Shaping a nanobody for a TrkA domain protein

This site on a TrkA domain protein from Actinomycetes poses a mixed chemical problem. Its strands expose greasy valines and leucines among threonines, while a neighboring loop carries three aspartates. A binder has to cover the nonpolar surface without burying polar groups that have no partner.

Target sequence: MDITRTTVPGTGTVHHCVTRGGQRFGVLVDDADRRRLLVYDPADLDVPLQCITMEHDEADQVAEILHSRPIPDRLAALERRFAEIVGEAP

Starting nanobody: QVQLVETGGGLVQPGGSLRLSCTASGFTFERYNMNWVRQAPGKGLEWLSSIYVVIDLITYADSVKGRFTISRDNAKNTLYLQMNSLQPDDTAVYFCARSTSLIFGGEYKYWGQGTQVTVSS

All structures and binding effects here come from a prediction model, not from laboratory measurement. Residues are numbered sequentially along each chain, not by an antibody scheme. Each round changes the parent sequence, meaning the best nanobody so far, within its binding loops, CDR1 to CDR3.

Round 1. Could T59→F cost the binder some of its grip? Prediction: Yes, the modelled grip loosens. In CDR2, T59 rests against target P9. The variant has no reliable pose, so crowding of that loop by the larger ring is only a guess. Threonine stays.

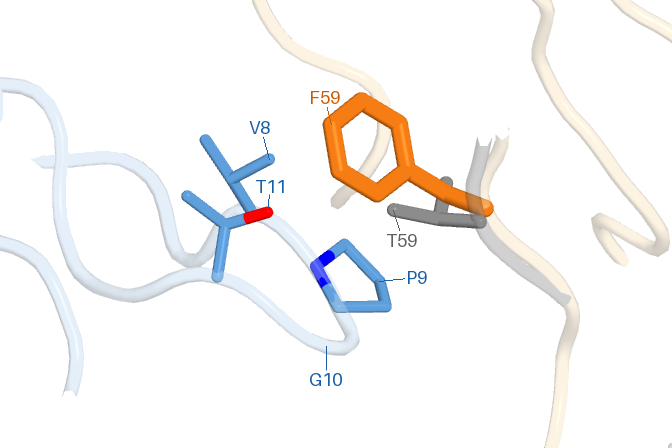
T59→F laid onto the earlier pose near target V8, P9, G10 and T11, with the old side chain gray, the new one orange and target residues blue. The close-ups each come from a single predicted structure, whose polar contacts are dashed; the text goes by what most predictions agree on, which may be fewer bonds.

Round 2. Does R98→K raise binding? Prediction: It doesn't; computed binding falls. R98 in CDR3 forms a salt bridge with target D46, and the lysine variant cannot be placed confidently. Positive charge alone seems insufficient, perhaps because arginine's reach and forked tip matter. Arginine stays.

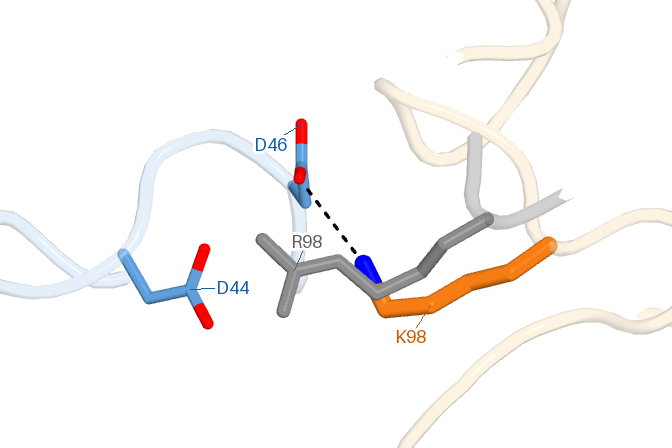
R98→K beside target D44 and D46.

Round 3. Which way does R31→K/T100→S shift affinity? Prediction: Neither way; predicted affinity is about unchanged. In CDR1, position 31 keeps touching target V47 but loses its salt bridge to target D41. In CDR3, position 100 goes from leaning on target D46 to hydrogen bonding with it. Loss and gain may cancel, and neither change is kept.

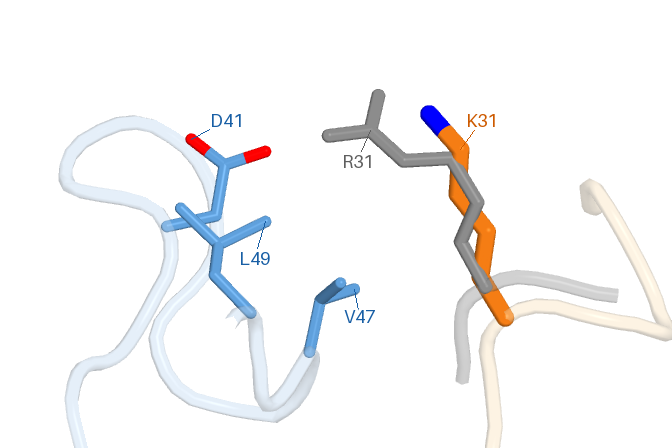
R31→K beside target D41, V47 and L49.

Round 4. With Y52→L/S101→Y, is binding tightened or loosened? Prediction: Tightened, by the look of the model. Position 52 in CDR2 moves from target V8 to T11. In CDR3, S101 touches target Y40 and hydrogen bonds with target H16 and L45; tyrosine trades those bonds for packing against target L38, Y40 and P48. Binder F104 loses contact with target V14. Covering the nonpolar patch plausibly helps, though neither change is tested alone. Both enter the parent sequence.

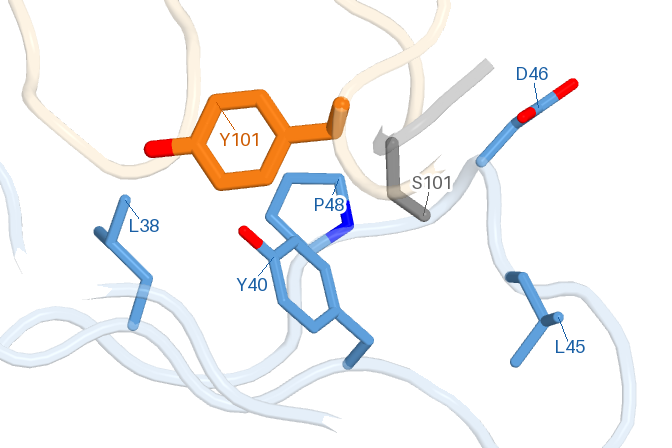
S101→Y among target L38, Y40, L45, D46 and P48.

Round 5. Should we expect F104→I to boost binding? Prediction: No, expect a decline. F104 in CDR3 now has no steady partner, whereas isoleucine reaches target V8 and P9. The added contacts don't explain the decline, and the change is dropped.

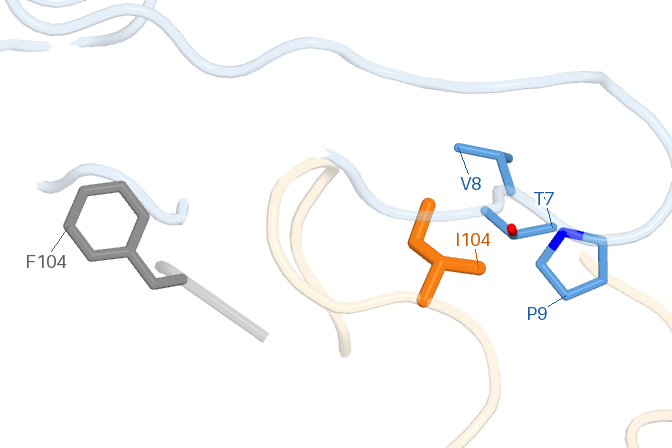
F104→I near target T7, V8 and P9, with the old binder laid onto the new pose.

Round 6. What is the expected outcome of F104→T? Prediction: Probably diminished binding. Threonine finds target T6, and binder L52 gains target V8. However, binder R98 loses its bridge to target D46, and binder Y101 leaves target Y40. Those losses may outweigh the gains, and the parent sequence stands.

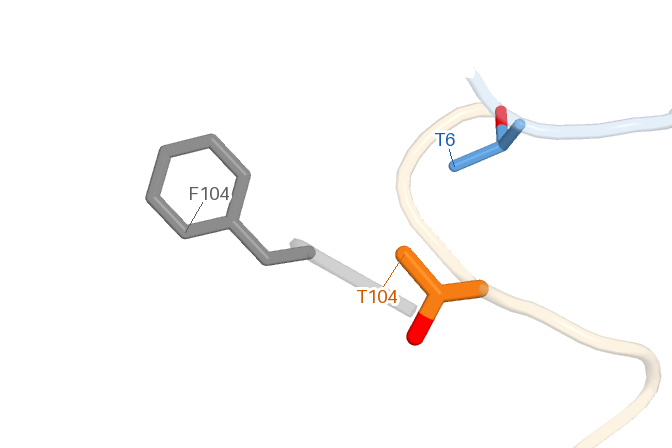
F104→T near target T6, with the old binder laid onto the new pose.

Round 7. Could T59→N/G106→R weaken the binder's grip? Prediction: Yes, the modelled grip loosens sharply. In the parent sequence, T59 lies against target G10, while G106 in CDR3 has no consistent contact. Without a trustworthy pose, the damage cannot be assigned to either change. Both are discarded.

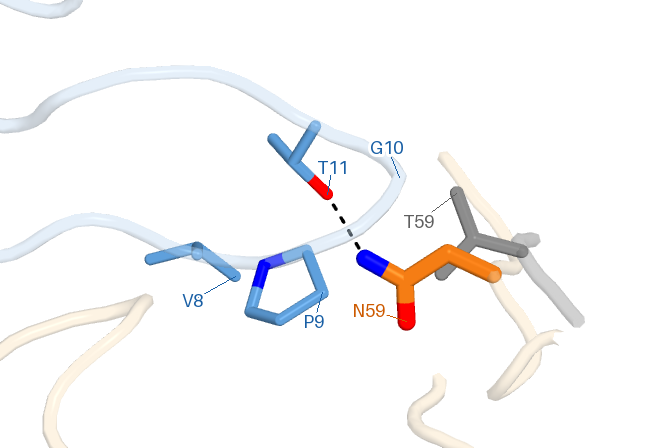
T59→N beside target V8, P9, G10 and T11.

Round 8. Does F104→N raise binding? Prediction: It does, in the model. Unlike the unengaged phenylalanine, asparagine sits against target T6 and hydrogen bonds to the backbone of target T7. Binder Y101 adds a backbone hydrogen bond to target T6, and binder L52 gains target V8. Along the acidic loop, binder R31 switches from target D41 to D44, while binder Y32 and R98 lose their bonds to target D44 and D46, respectively. Securing the strand apparently outweighs these losses. N104 joins the parent sequence.

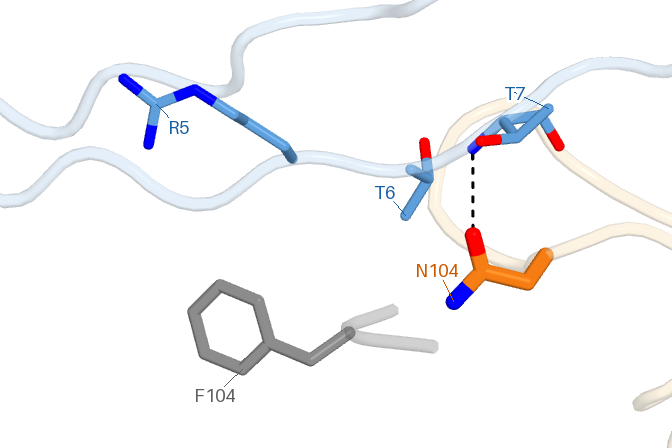
F104→N near target R5, T6 and T7, with the old binder laid onto the new pose.

Round 9. In which direction does N104→Q move affinity? Prediction: Downward; computed affinity drops steeply. Glutamine still touches target T6, but both position 104 and binder G105 lose their hydrogen bonds to the backbone of target T7. One extra methylene probably puts the amide out of register. Asparagine stays.

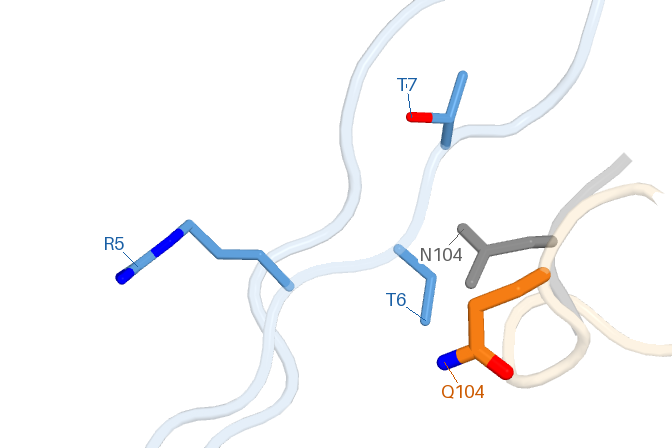
N104→Q beside target R5, T6 and T7.

Round 10. Does N104→Y tighten or loosen binding? Prediction: It loosens greatly in the model. Tyrosine leans on target T7 without the hydrogen bond, and binder Y101 loses its links to target T6 and V14. Contacts return elsewhere, including binder Y32's bond to target D44, but seemingly cannot replace the hold on the strand. The change is dropped.

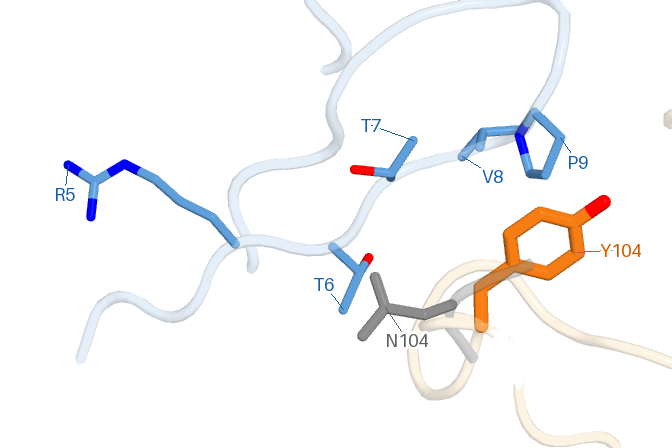
N104→Y beside target R5, T6, T7, V8 and P9.

Round 11. Should we expect a boost from L52→W/Y101→N? Prediction: No, expect a large decline. Position 52 keeps target T11 and swaps target V8 for L28. Position 101 gives up target V14, L38 and P48, plus backbone bonds to target T6 and H16, and settles on target L45 and D46. The pose shifts, and binder N104 loses its strand contacts. Either change could be responsible, and neither is kept.

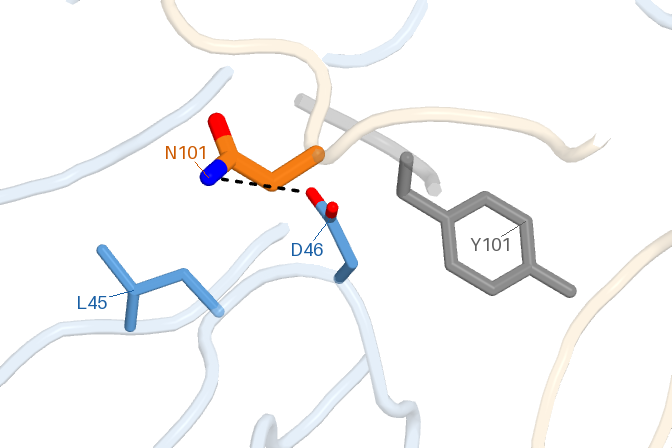
Y101→N near target L45 and D46, with the old binder laid onto the new pose.

Round 12. What outcome is expected from L102→V? Prediction: Probably much weaker binding. This CDR3 position keeps target H16 and exchanges target D46 for Y40, while binder N104 loses target T6 and T7. The shorter valine, branched close to the backbone, may distort the loop. Leucine stays.

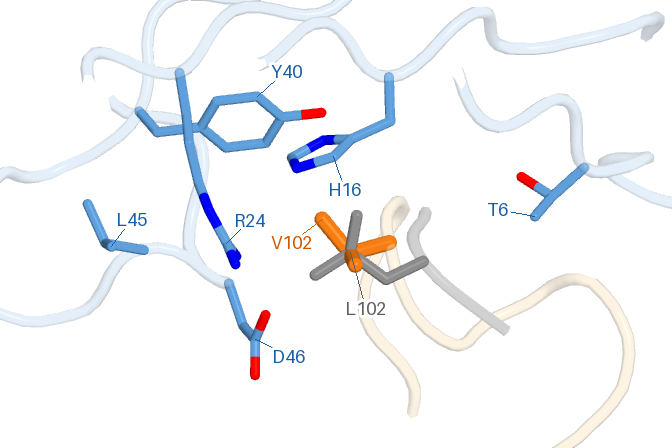
L102→V among target T6, H16, R24, Y40, L45 and D46.

Round 13. Could I55→V/Y101→A cost some grip? Prediction: Yes, the computed grip is far looser. In CDR2, position 55 retains target R36 but loses target C51. Alanine at 101 touches only target Y40, and binder G105 loses its backbone bond to target T7. Trimming both side chains probably leaves too much surface uncovered. The parent sequence stands.

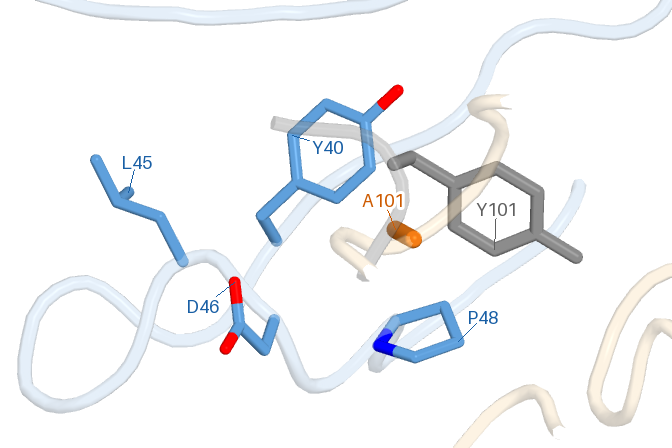
Y101→A near target Y40, L45, D46 and P48, with the old binder laid onto the new pose.

Round 14. Does R31→Y/Y101→L raise binding? Prediction: It doesn't; predicted binding falls a long way. The pair removes both the charge that meets target D44 and the ring that covers target V14, L38 and P48. No dependable pose emerges to show which matters more. Neither change is kept.

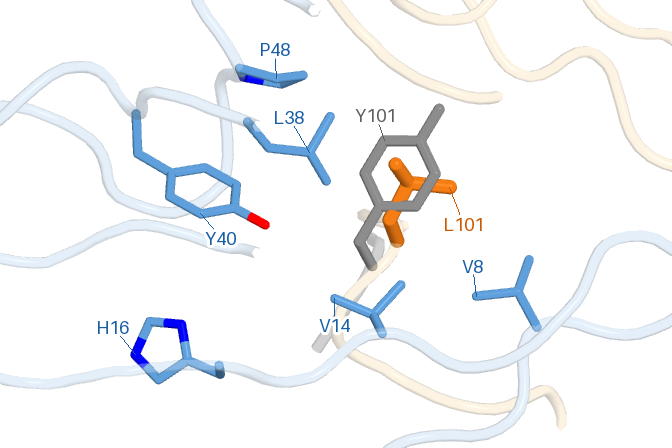
Y101→L among target V8, V14, H16, L38, Y40 and P48.

Round 15. Which way does L52→N shift affinity? Prediction: Downward, and far, according to the model. L52 nestles against target V8 and T11. The variant's placement is uncertain, but a polar amide is plausibly a poor substitute in this greasy contact, despite its similar size. Leucine stays.

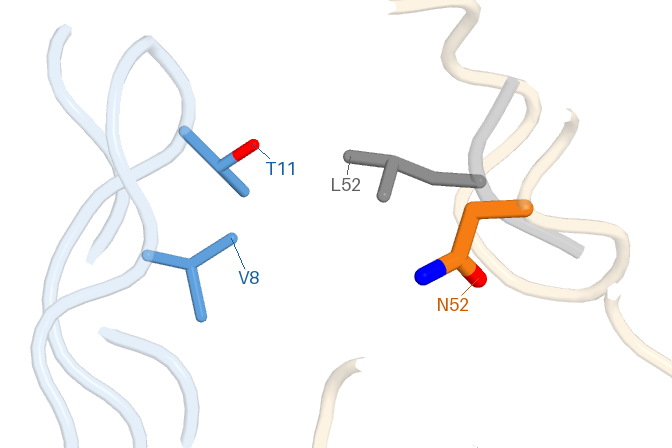
L52→N beside target V8 and T11.

Round 16. With R31→L/L57→K, is binding tightened or loosened? Prediction: Greatly loosened, by the look of the model. R31 pairs with target D44 and touches target V47, while L57 in CDR2 only grazes target T11. Removing one charge or adding the other could hurt, but there is no reliable pose to consult. Both changes are discarded.

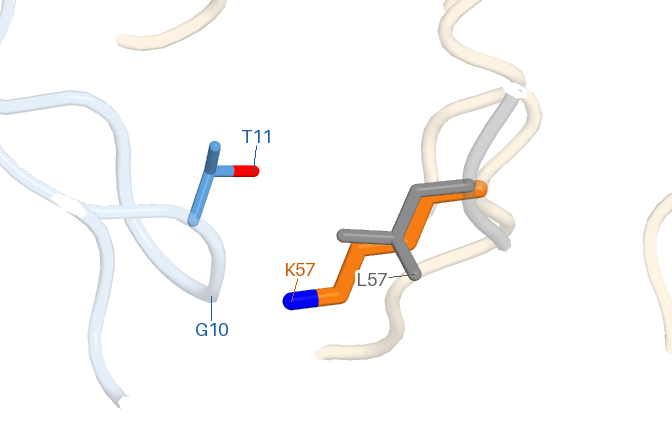
L57→K beside target G10 and T11.

Round 17. Should we expect T100→S to boost binding? Prediction: Yes, a boost is expected. Serine keeps threonine's contact with target D46 and adds a hydrogen bond, perhaps because its hydroxyl turns more freely without the methyl group. Binder R31 returns from target D44 to D41, and binder Y32 bonds to target D44 again. The lysine in round 3 may have masked this benefit, although the parent sequence also differed. S100 is kept.

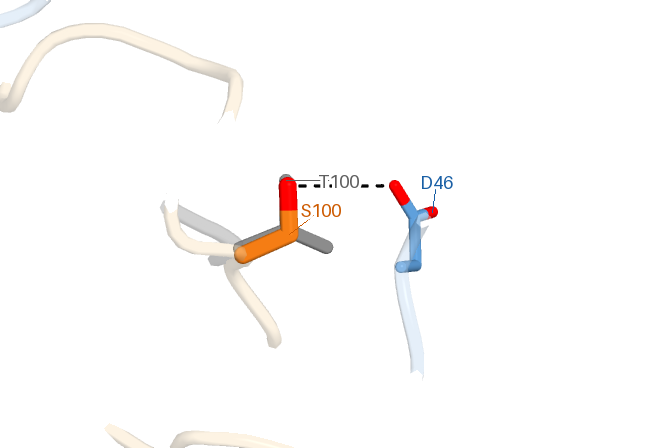
T100→S beside target D46.

The best design carries Y52→L/T100→S/S101→Y/F104→N. It is predicted to bind far better than the start, with moderate confidence in the modelled interface.

Final nanobody: QVQLVETGGGLVQPGGSLRLSCTASGFTFERYNMNWVRQAPGKGLEWLSSILVVIDLITYADSVKGRFTISRDNAKNTLYLQMNSLQPDDTAVYFCARSSYLINGGEYKYWGQGTQVTVSS

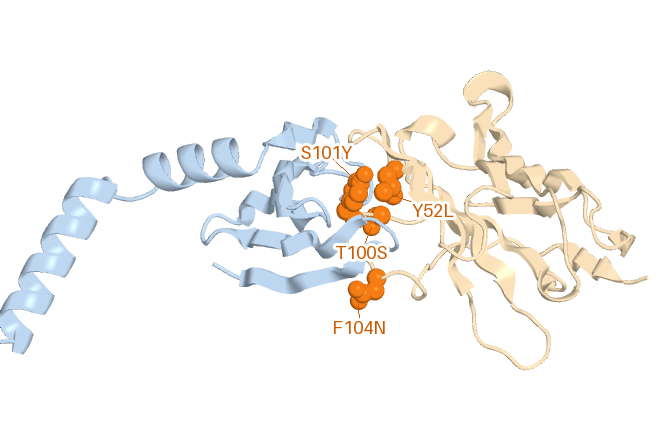
The final complex, with the target pale blue, the binder pale orange and side chains that differ from the start as orange spheres.

So what does this target want? The predictions favor a CDR3 that both covers nonpolar surface and hydrogen bonds along a strand. Tyrosine at 101 spans target V14, L38, Y40 and P48, and leucine at 102 meets target H16. Asparagine at 104 and glycine at 105 hold the backbone of target T7. In CDR2, they favor leucine at 52 against target V8 and T11, and threonine at 59 beside target G10. The untested binder residues V53 and V54 add packing around target P48.

At the acidic loop, the favored design offers arginine at 31 to target D41, tyrosine at 32 to target D44, and both arginine at 98 and serine at 100 to target D46.

The predictions argue against asparagine at 52, phenylalanine at 59 and longer or greasier side chains at 104. Replacing Y101 also looks costly, though it is only tried alongside other changes. Even conservative swaps deserve caution, since R98→K, L102→V and N104→Q each lower predicted binding.